# Editing a minibinder against an Enterobacterales thioredoxin domain

The starting design is a 92-residue minibinder that lays its β-strands against a thioredoxin domain-containing protein from Enterobacterales. All structures and outcomes here come from computation, and none has been measured.

Target: MWRKTVGLCALLLLLSACKQEEVAVGEVAPQLAAYDLQGKPVALEQWRGKQVYLNFWSASCGGCLAEMAALDKLSQQYQQDIVVVAINTDPEQVDIAPVLAQRNISYPVIRDQLGITQERYQVIGTPTSFMIDRNGKVTELHQGARDEKALTTLFQQWAAGA

Starting binder: QAVAEKRAGSLRVRAEVNEETLRAKSVIRYYDNGREKRRDQPVNLGDKPGPYDFVLQLRDPVDGLRYTFFVVVIIRDDGTATPTIEFLSANQ

The predicted pose of the binder on its target:
Amino acid sequence: MWRKTVGLCALLLLLSACKQEEVAVGEVAPQLAAYDLQGKPVALEQWRGKQVYLNFWSASCGGCLAEMAALDKLSQQYQQDIVVVAINTDPEQVDIAPVLAQRNISYPVIRDQLGITQERYQVIGTPTSFMIDRNGKVTELHQGARDEKALTTLFQQWAAGA
Amino acid sequence: QAVAEKRAGSLRVRAEVNEETLRAKSVIRYYDNGREKRRDQPVNLGDKPGPYDFVLQLRDPVDGLRYTFFVVVIIRDDGTATPTIEFLSANQ
């Protein structure tokens, strides 16, 4: 009796640990498996204490590119409370540095070249954004672009509720 | 309902736009271990006329390649919509 109950509890704990690697609104955000433009690994924990606007984008995505100027402006305006982190989903051979330089992007941009972060976040469409609170919990998922008015209102309300 | 379809690899991608609500989604049908599966990707469009575009990027379990599709939805002044889908690439 005792050995069987201990074995069952251990199995249940292992199953729970595996589920932590998939995104769910209301749960802790999955770990990133992504690298900055110099190839250094990046972790969400480095922004703990701030709200994170996690933005999945690709270079061929016009809606993604159309959001960039507003996101950069808002990231600077609200830098005390919110960090914008952009995850690029393009294949390795696509050079994204010119896109970022042409647009003077100042927020962190990291690459998900292996697609592991996309899988954990269940992202197949870009743009897709996640709002992550100061404790690392996902509070919102948005699929599709937002225009500048919508982004401005969102950031203003989000920072005020921090 | 306005629709467009595109196939590449073993993937079947269908863009669906409800013209009454202006809600859109992509329906992707694919095979995993010989079983057909479906994934719905909703997308938020604006409520104004104009083009709305987004990119779908997903791995086909059959060949292991990552497929990229470009989707455009044109919403006209009378509220009708025209989706289009283009296959862009397949990569490792």
């Amino acid at each position: 009796m005792w050995r069987k109950t201990v074995g069952l509890c251990a199995l249940l704990l292992l199953l729970s640990a595996c589920k932590q690697e998939e995104v769910a609104v209301g749960e802790v955000a999955p770990q990133l498996a992504a690298y900055d433009l110099q190839g250094k690994p990046v972790a969400l924990e480095q922004w703990r204490g701030k709200q994170v606007y996690l933005n999945f984008w690709s270079a061929s995505c016009g809606g993604c590119l159309a959001e960039m100027a507003a996101l950069d402006k808002l990231s600077q305006q609200y830098q005390q409370d919110i960090v914008v982190v952009a995850i690029n989903t393009d294949p390795e051979q696509v050079d994204i540095a010119p896109v970022l330089a042409q647009r003077n992007i100042s927020y962190p941009v990291i690459r998900d070249q292996l697609g592991i972060t996309q899988e954990r976040y269940q992202v197949i469409g870009t743009p897709t954004s996640f709002m992550i609170d100061r404790n690392g919990k996902v509070t919102e998922l948005h699929q599709g672009a937002r225009d500048e008015k919508a982004l401005t209102t969102l950031f203003q309300q989000w920072a005020a509720g921090a | 309902q306005a629709v467009a379809e595109k196939r590449a690899g073993s993937l079947r991608v269908r863009a669906e736009v409800n013209e009454e609500t202006l809600r859109a989604k992509s329906v992707i049908r694919y095979y995993d271990n010989g079983r057909e599966k479906r994934r719905d990707q909703p997308v938020n469009l604006g409520d104004k006329p104009g083009p709305y575009d987004f990119v779908l990027q997903l791995r086909d379990p059959v060949d292991g390649l990552r497929y990229t599709f470009f989707v455009v939805v044109i919403i006209r002044d009378d509220g009708t919509a025209t989706p289009t889908i283009e296959f862009l690439s397949a990569n490792q």

The binder's fifth strand pairs with a target loop, Val55 and Gln57 making backbone hydrogen bonds to the target's Thr126 and Ile124. On the fourth strand, Arg39 and Gln41 rest against Ile124, while Asn44 bonds to the target's Gln143. The binder's Asp53 bonds to the backbone of target Gly62 and Gly63, and its Arg66 to target Gln118.

Each round edits the template, meaning the best design so far, and is compared with it.

## Round 1: leucine in place of Phe70

With leucine in place of Phe70, the design ranks higher. Both side chains, on the binder's sixth strand, only graze the target's Ser60, so the contacts do not explain the gain. Leu70 joins the template.

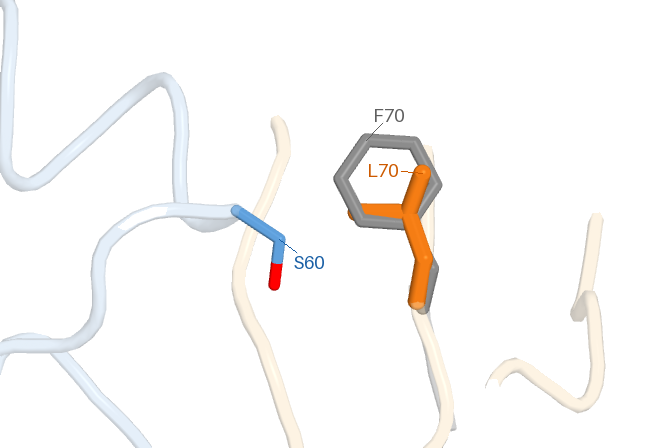
Leucine in place of Phe70 near Ser60, with the old side chain gray, the new one orange and target residues blue. In every panel, a dashed line is a polar contact in that particular model; the text follows the consensus of the predictions, so the two can differ.

## Round 2: leucine in place of Val55

Leucine in place of Val55 makes a poorer predicted binder. Like valine, it packs against the target's Ser60 and Cys61 and pairs with Thr126. However, binder Asp53 loses its bonds to target Gly62 and Gly63, and binder Gln41 its bond to target Gln143. The longer hydrophobic side chain may nudge the strands out of position. Valine stays.

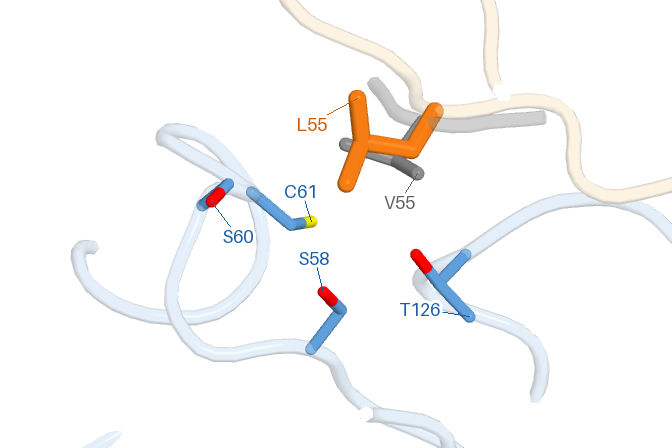
Leucine in place of Val55, beside the target's Ser58, Ser60, Cys61 and Thr126.

## Round 3: histidine in place of Asn91

Histidine in place of Asn91 leaves the ranking about level. Either residue, on the binder's seventh strand, leans on the target's Pro91. Binder Arg66 gains a backbone bond to target Gln113, while Gln41 drops its bond to target Gln143. The template is unchanged.

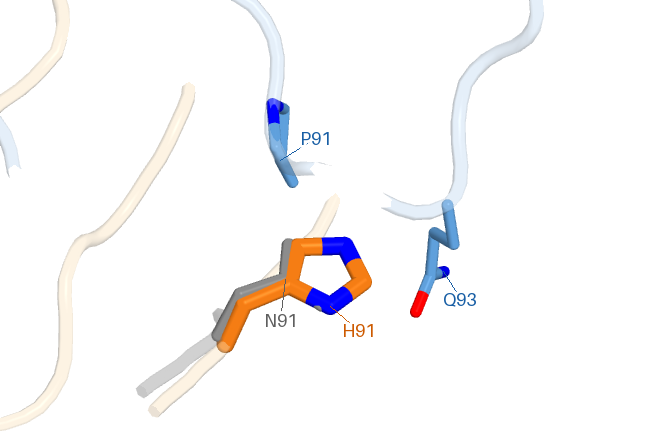
Histidine in place of Asn91, with the target's Pro91 and Gln93.

## Round 4: tyrosine in place of Phe54

The calculation is indifferent to tyrosine in place of Phe54. The binder's phenylalanine brushes the target's Cys61, Thr126 and Pro127. Tyrosine brushes only Thr126 and Pro127, and its hydroxyl finds no target partner. The edit is not kept.

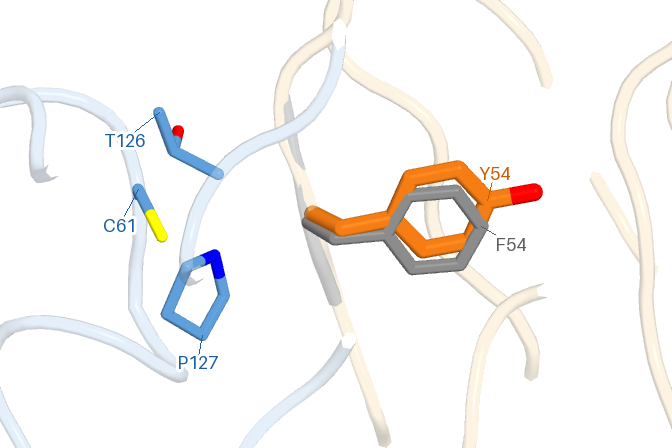
Tyrosine in place of Phe54, near the target's Cys61, Thr126 and Pro127.

## Round 5: aspartate in place of Asn91

Aspartate in place of Asn91 ranks about the same as the template. It still packs against the target's Pro91 and adds a hydrogen bond to target Gln93, though binder Gln41 again lets go of target Gln143. An exposed hydrogen bond may gain little over bonding to water. Asn91 remains.

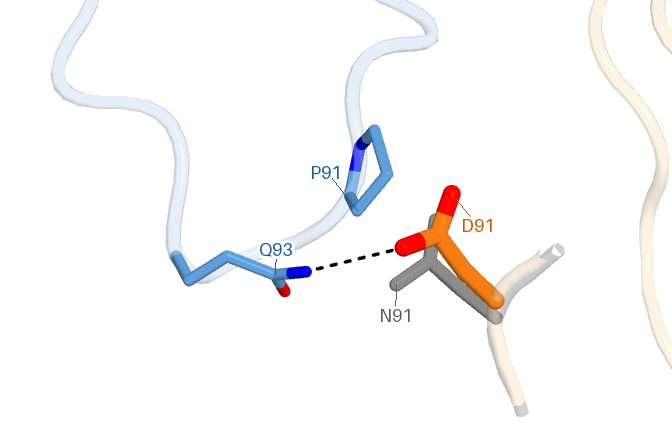
Aspartate in place of Asn91, with the target's Pro91 and Gln93.

## Round 6: threonine in place of Arg39, asparagine in place of Leu70

Together, threonine in place of Arg39 and asparagine in place of Leu70 are expected to reduce affinity sharply. Arginine bonds to the backbone of the target's Gln122 and lies against Ile124, whereas the short threonine holds no lasting contact. Asn70 loses the faint touch on target Ser60 and might also unsettle the binder's fold. Either edit could be responsible, and both are dropped.

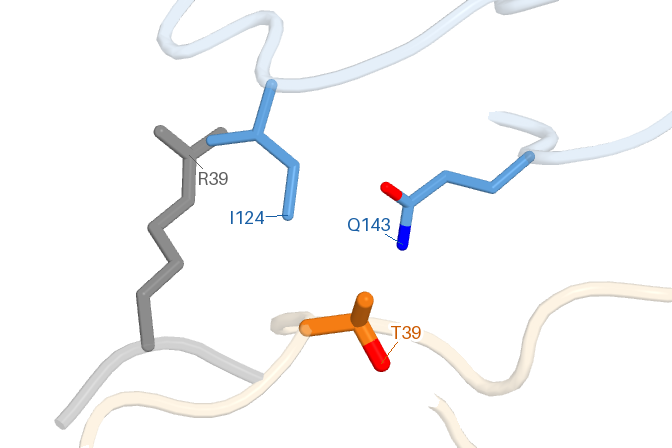
Threonine in place of Arg39, with the old binder overlaid on the new pose and the target's Ile124 and Gln143 drawn.

## Round 7: aspartate in place of Pro42, asparagine in place of Val55

The calculation favors aspartate in place of Pro42 combined with asparagine in place of Val55. Binder position 42 has only a glancing contact with the target's Gln143, before and after. Asn55 keeps valine's packing on target Cys61 and its pairing with Thr126, and adds hydrogen bonds to target Ser58 and Ser60. A small amide plausibly suits these hydroxyl-bearing neighbors.

The fourth strand also resettles: Val43 now packs on target Gln143 and Arg39 on target Gln122, while Asn44 loses its backbone pairing. The edits' separate shares are unknown, and both enter the template.

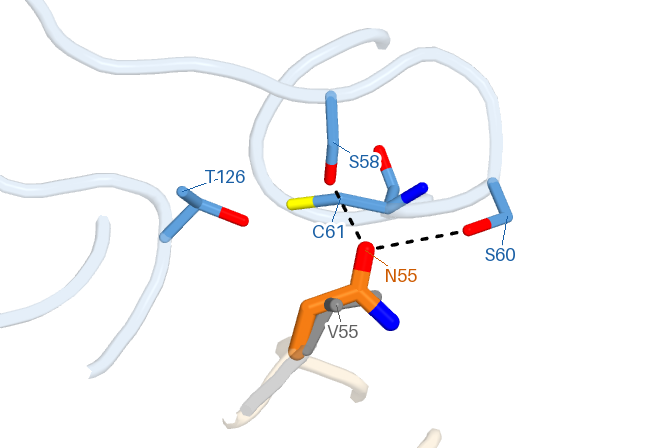
Asparagine in place of Val55, among the target's Ser58, Ser60, Cys61 and Thr126.

## Round 8: tyrosine in place of Phe54

On the updated template, tyrosine in place of Phe54 ranks lower. Both rings skim the target's Cys61, Thr126 and Pro127, and binder Arg39 stops packing on target Gln122. The local contacts do not show why a previously neutral edit now costs something. Phenylalanine stays.

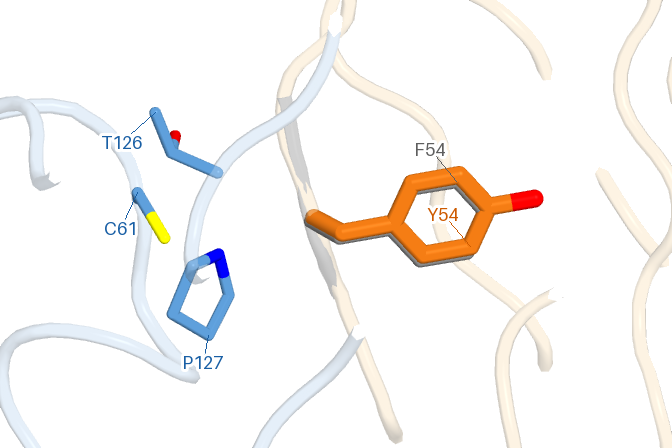
Tyrosine in place of Phe54, beside the target's Cys61, Thr126 and Pro127.

## Round 9: alanine in place of Arg39, leucine in place of Arg66

Alanine in place of Arg39, with leucine in place of Arg66, gives a far poorer predicted binder. Ala39 still touches the target's Ile124 but cannot bond to Gln122. In this template, Arg66 bonds to the backbone of target Thr89 and Gln113, which leucine's hydrocarbon side chain cannot do.

Binder Arg59 also loses a salt bridge with target Glu119 and a bond to the Leu114 backbone. The cost cannot be divided between the edits, and neither is kept.

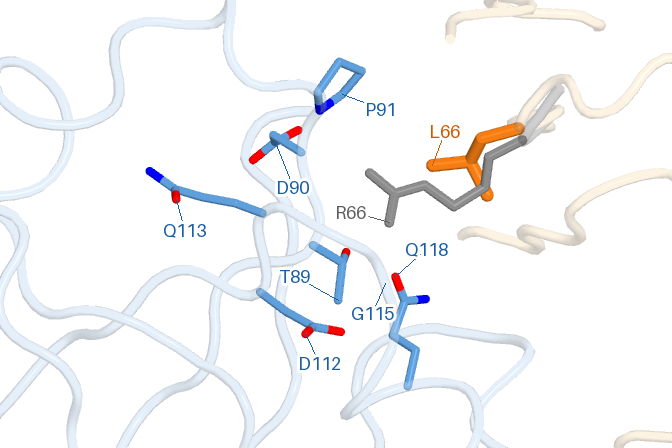
Leucine in place of Arg66, with target residues including Thr89, Gln113 and Gln118.

## Round 10: methionine in place of Asn55, arginine in place of Gln57

Methionine in place of Asn55 and arginine in place of Gln57 are strongly disfavored by the calculation. Methionine packs against the target's Ser58 and Ser60 without asparagine's hydrogen bonds. Arg57 keeps the bonds to target Thr89 and gains a salt bridge with Asp90, but gives up glutamine's bond to Gln118.

Binder Val43 comes away from target Gln143 and Gly144, suggesting that one or both longer side chains disturb the fit. The template stands.

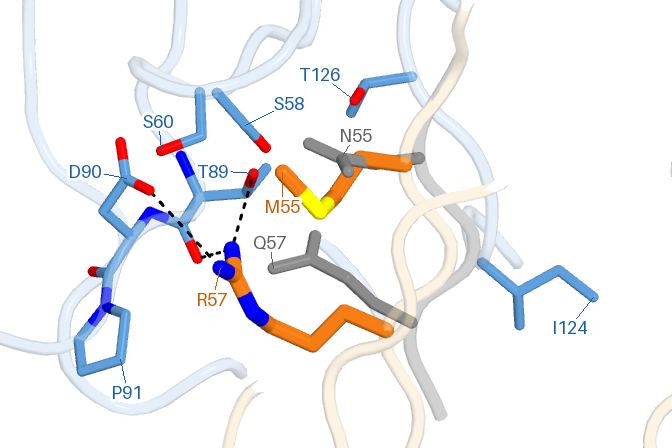
Methionine in place of Asn55 and arginine in place of Gln57, with target residues including Ser58, Ser60, Thr89 and Asp90.

## Round 11: tyrosine in place of Arg66

Tyrosine in place of Arg66 ranks much lower. The ring rests on the target's Gly115, but arginine's bonds to the Thr89 and Gln113 backbone vanish, as do binder Arg59's links to target Leu114 and Glu119. This lone edit suggests that the loop needs arginine's reach and hydrogen-bond donors. Arg66 is retained.

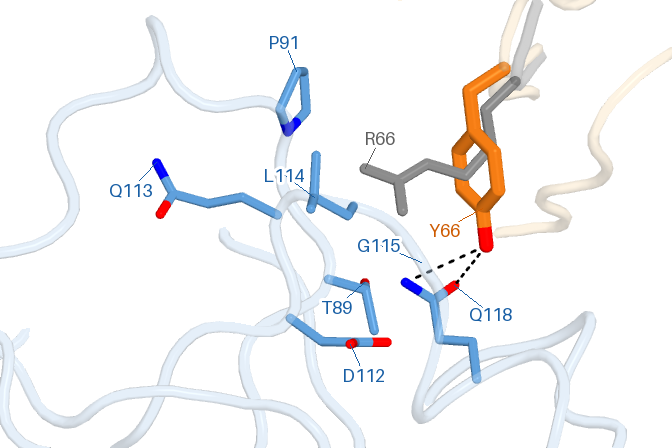
Tyrosine in place of Arg66, near target residues including Thr89, Gln113 and Gly115.

## Round 12: asparagine in place of Asp40

Asparagine in place of Asp40 has little effect on predicted affinity. Both binder residues make only slight contact with the target's Ile124 and Gln143, so the charge seems unimportant here. Asp40 stays.

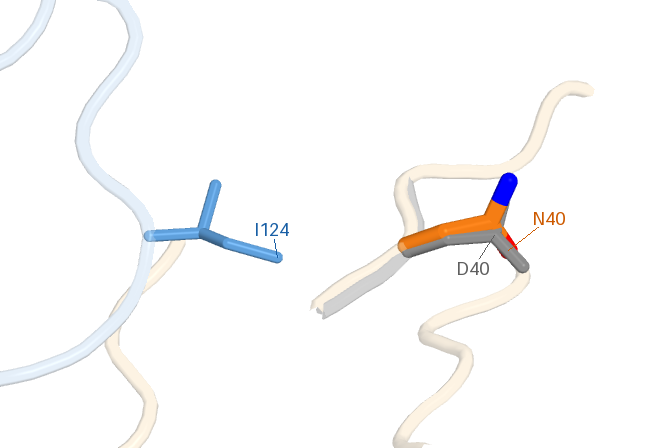
Asparagine in place of Asp40, near the target's Ile124.

## Round 13: tyrosine in place of Gln57

A large drop in affinity is expected from tyrosine in place of Gln57. The ring packs broadly against the target's Thr89, Gln118 and the stretch from Val123 to Thr126, and keeps the bonds to Gln118 and Ile124. Yet glutamine's hydrogen bonds to Thr89 are gone, and binder Arg59 loses its hold on target Leu114 and Glu119. The ring may be too bulky for this polar spot, and it is not adopted.

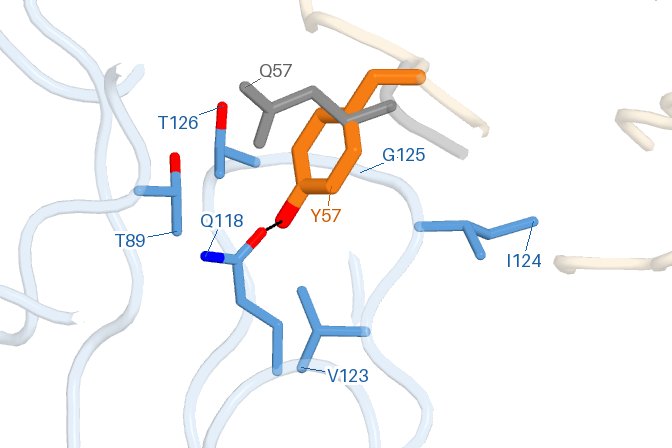
Tyrosine in place of Gln57, among the target's Thr89, Gln118 and Val123 through Thr126.

## Round 14: leucine in place of Gln41, glycine in place of Arg66

The design with leucine in place of Gln41 and glycine in place of Arg66 ranks lower. Leu41 keeps glutamine's packing on the target's Ile124 and Gln143 and adds Gly125. Gly66 has no stable target contact, and binder Arg59 once more releases target Leu114 and Glu119. Round 11 makes the missing arginine the likelier cause, though leucine's own effect is unknown. Neither edit carries forward.

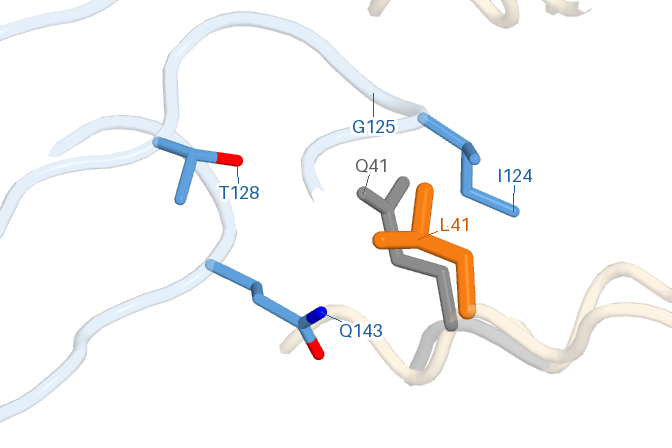
Leucine in place of Gln41, with the target's Ile124, Gly125, Thr128 and Gln143.

## Round 15: serine in place of Phe54

Serine in place of Phe54 is disfavored by the calculation. It still grazes the target's Cys61 and Thr126 but no longer Pro127, while binder Ile28 begins packing on target Ile124. These small shifts leave the decline largely unexplained. Phe54 remains.

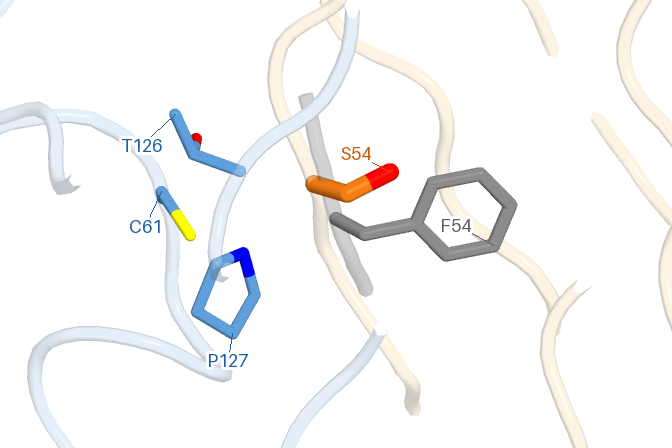
Serine in place of Phe54, near the target's Cys61, Thr126 and Pro127.

## Round 16: tyrosine in place of Gln41

Tyrosine in place of Gln41 is expected to enhance affinity. Glutamine packs on the target's Ile124 and Gln143. Tyrosine also covers Gly125 and Thr126, and hydrogen-bonds to the backbone of Thr126, Pro127 and Gly144. A flat ring with a polar tip seems well matched to this exposed backbone.

Binder Ile28 gains packing on target Ile124, and Asp40's backbone bonds to target Gln143, while Asp53 gives up a bond to target Gly63. Tyr41 joins the template.

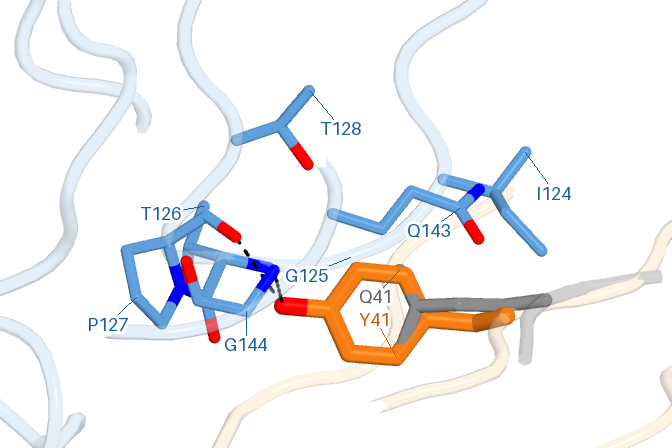
Tyrosine in place of Gln41, with the target's Ile124 through Thr128, Gln143 and Gly144.

## What this target wants from a binder

The best design overall carries Tyr41, Asp42, Asn55 and Leu70. It ranks far higher than the start, and its interface is predicted with confidence.

Final binder: QAVAEKRAGSLRVRAEVNEETLRAKSVIRYYDNGREKRRDYDVNLGDKPGPYDFNLQLRDPVDGLRYTFLVVVIIRDDGTATPTIEFLSANQ

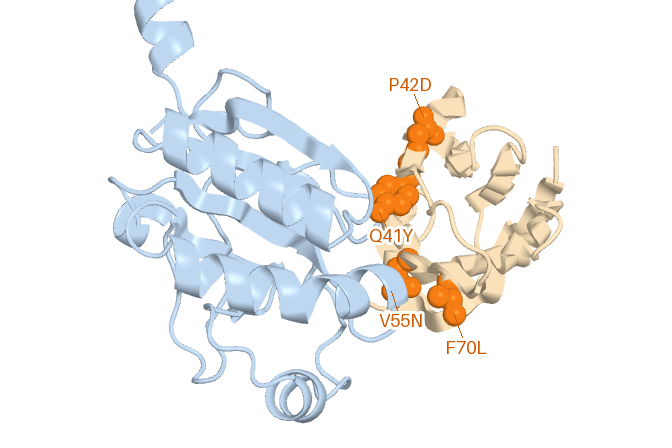
The final complex, with the target pale blue, the binder pale orange and side chains that differ from the start as orange spheres.

The predictions favor a binder strand paired with the target's Ile124 and Thr126, carrying modest polar side chains: Gln57 for the target's Thr89 and Gln118, and probably Asn55 for its Ser58 and Ser60. Beside that strand, they favor Tyr41, which combines packing with bonds to the target's backbone.

They also favor keeping the binder's arginines. Arg66 bonds to the target's Thr89 and Gln113, and every design replacing it also loses Arg59's salt bridge to target Glu119. Arg39 reaches target Gln122, although it is only ever replaced alongside another edit.

Binder positions 40 and 91 tolerate the polar swaps tried, while Phe54 and Leu70 are preferred for reasons the contacts leave unclear. The calculations argue against larger hydrophobic residues at binder position 55, bulky ones at 57, and trading hydrogen bonds to the target for packing alone.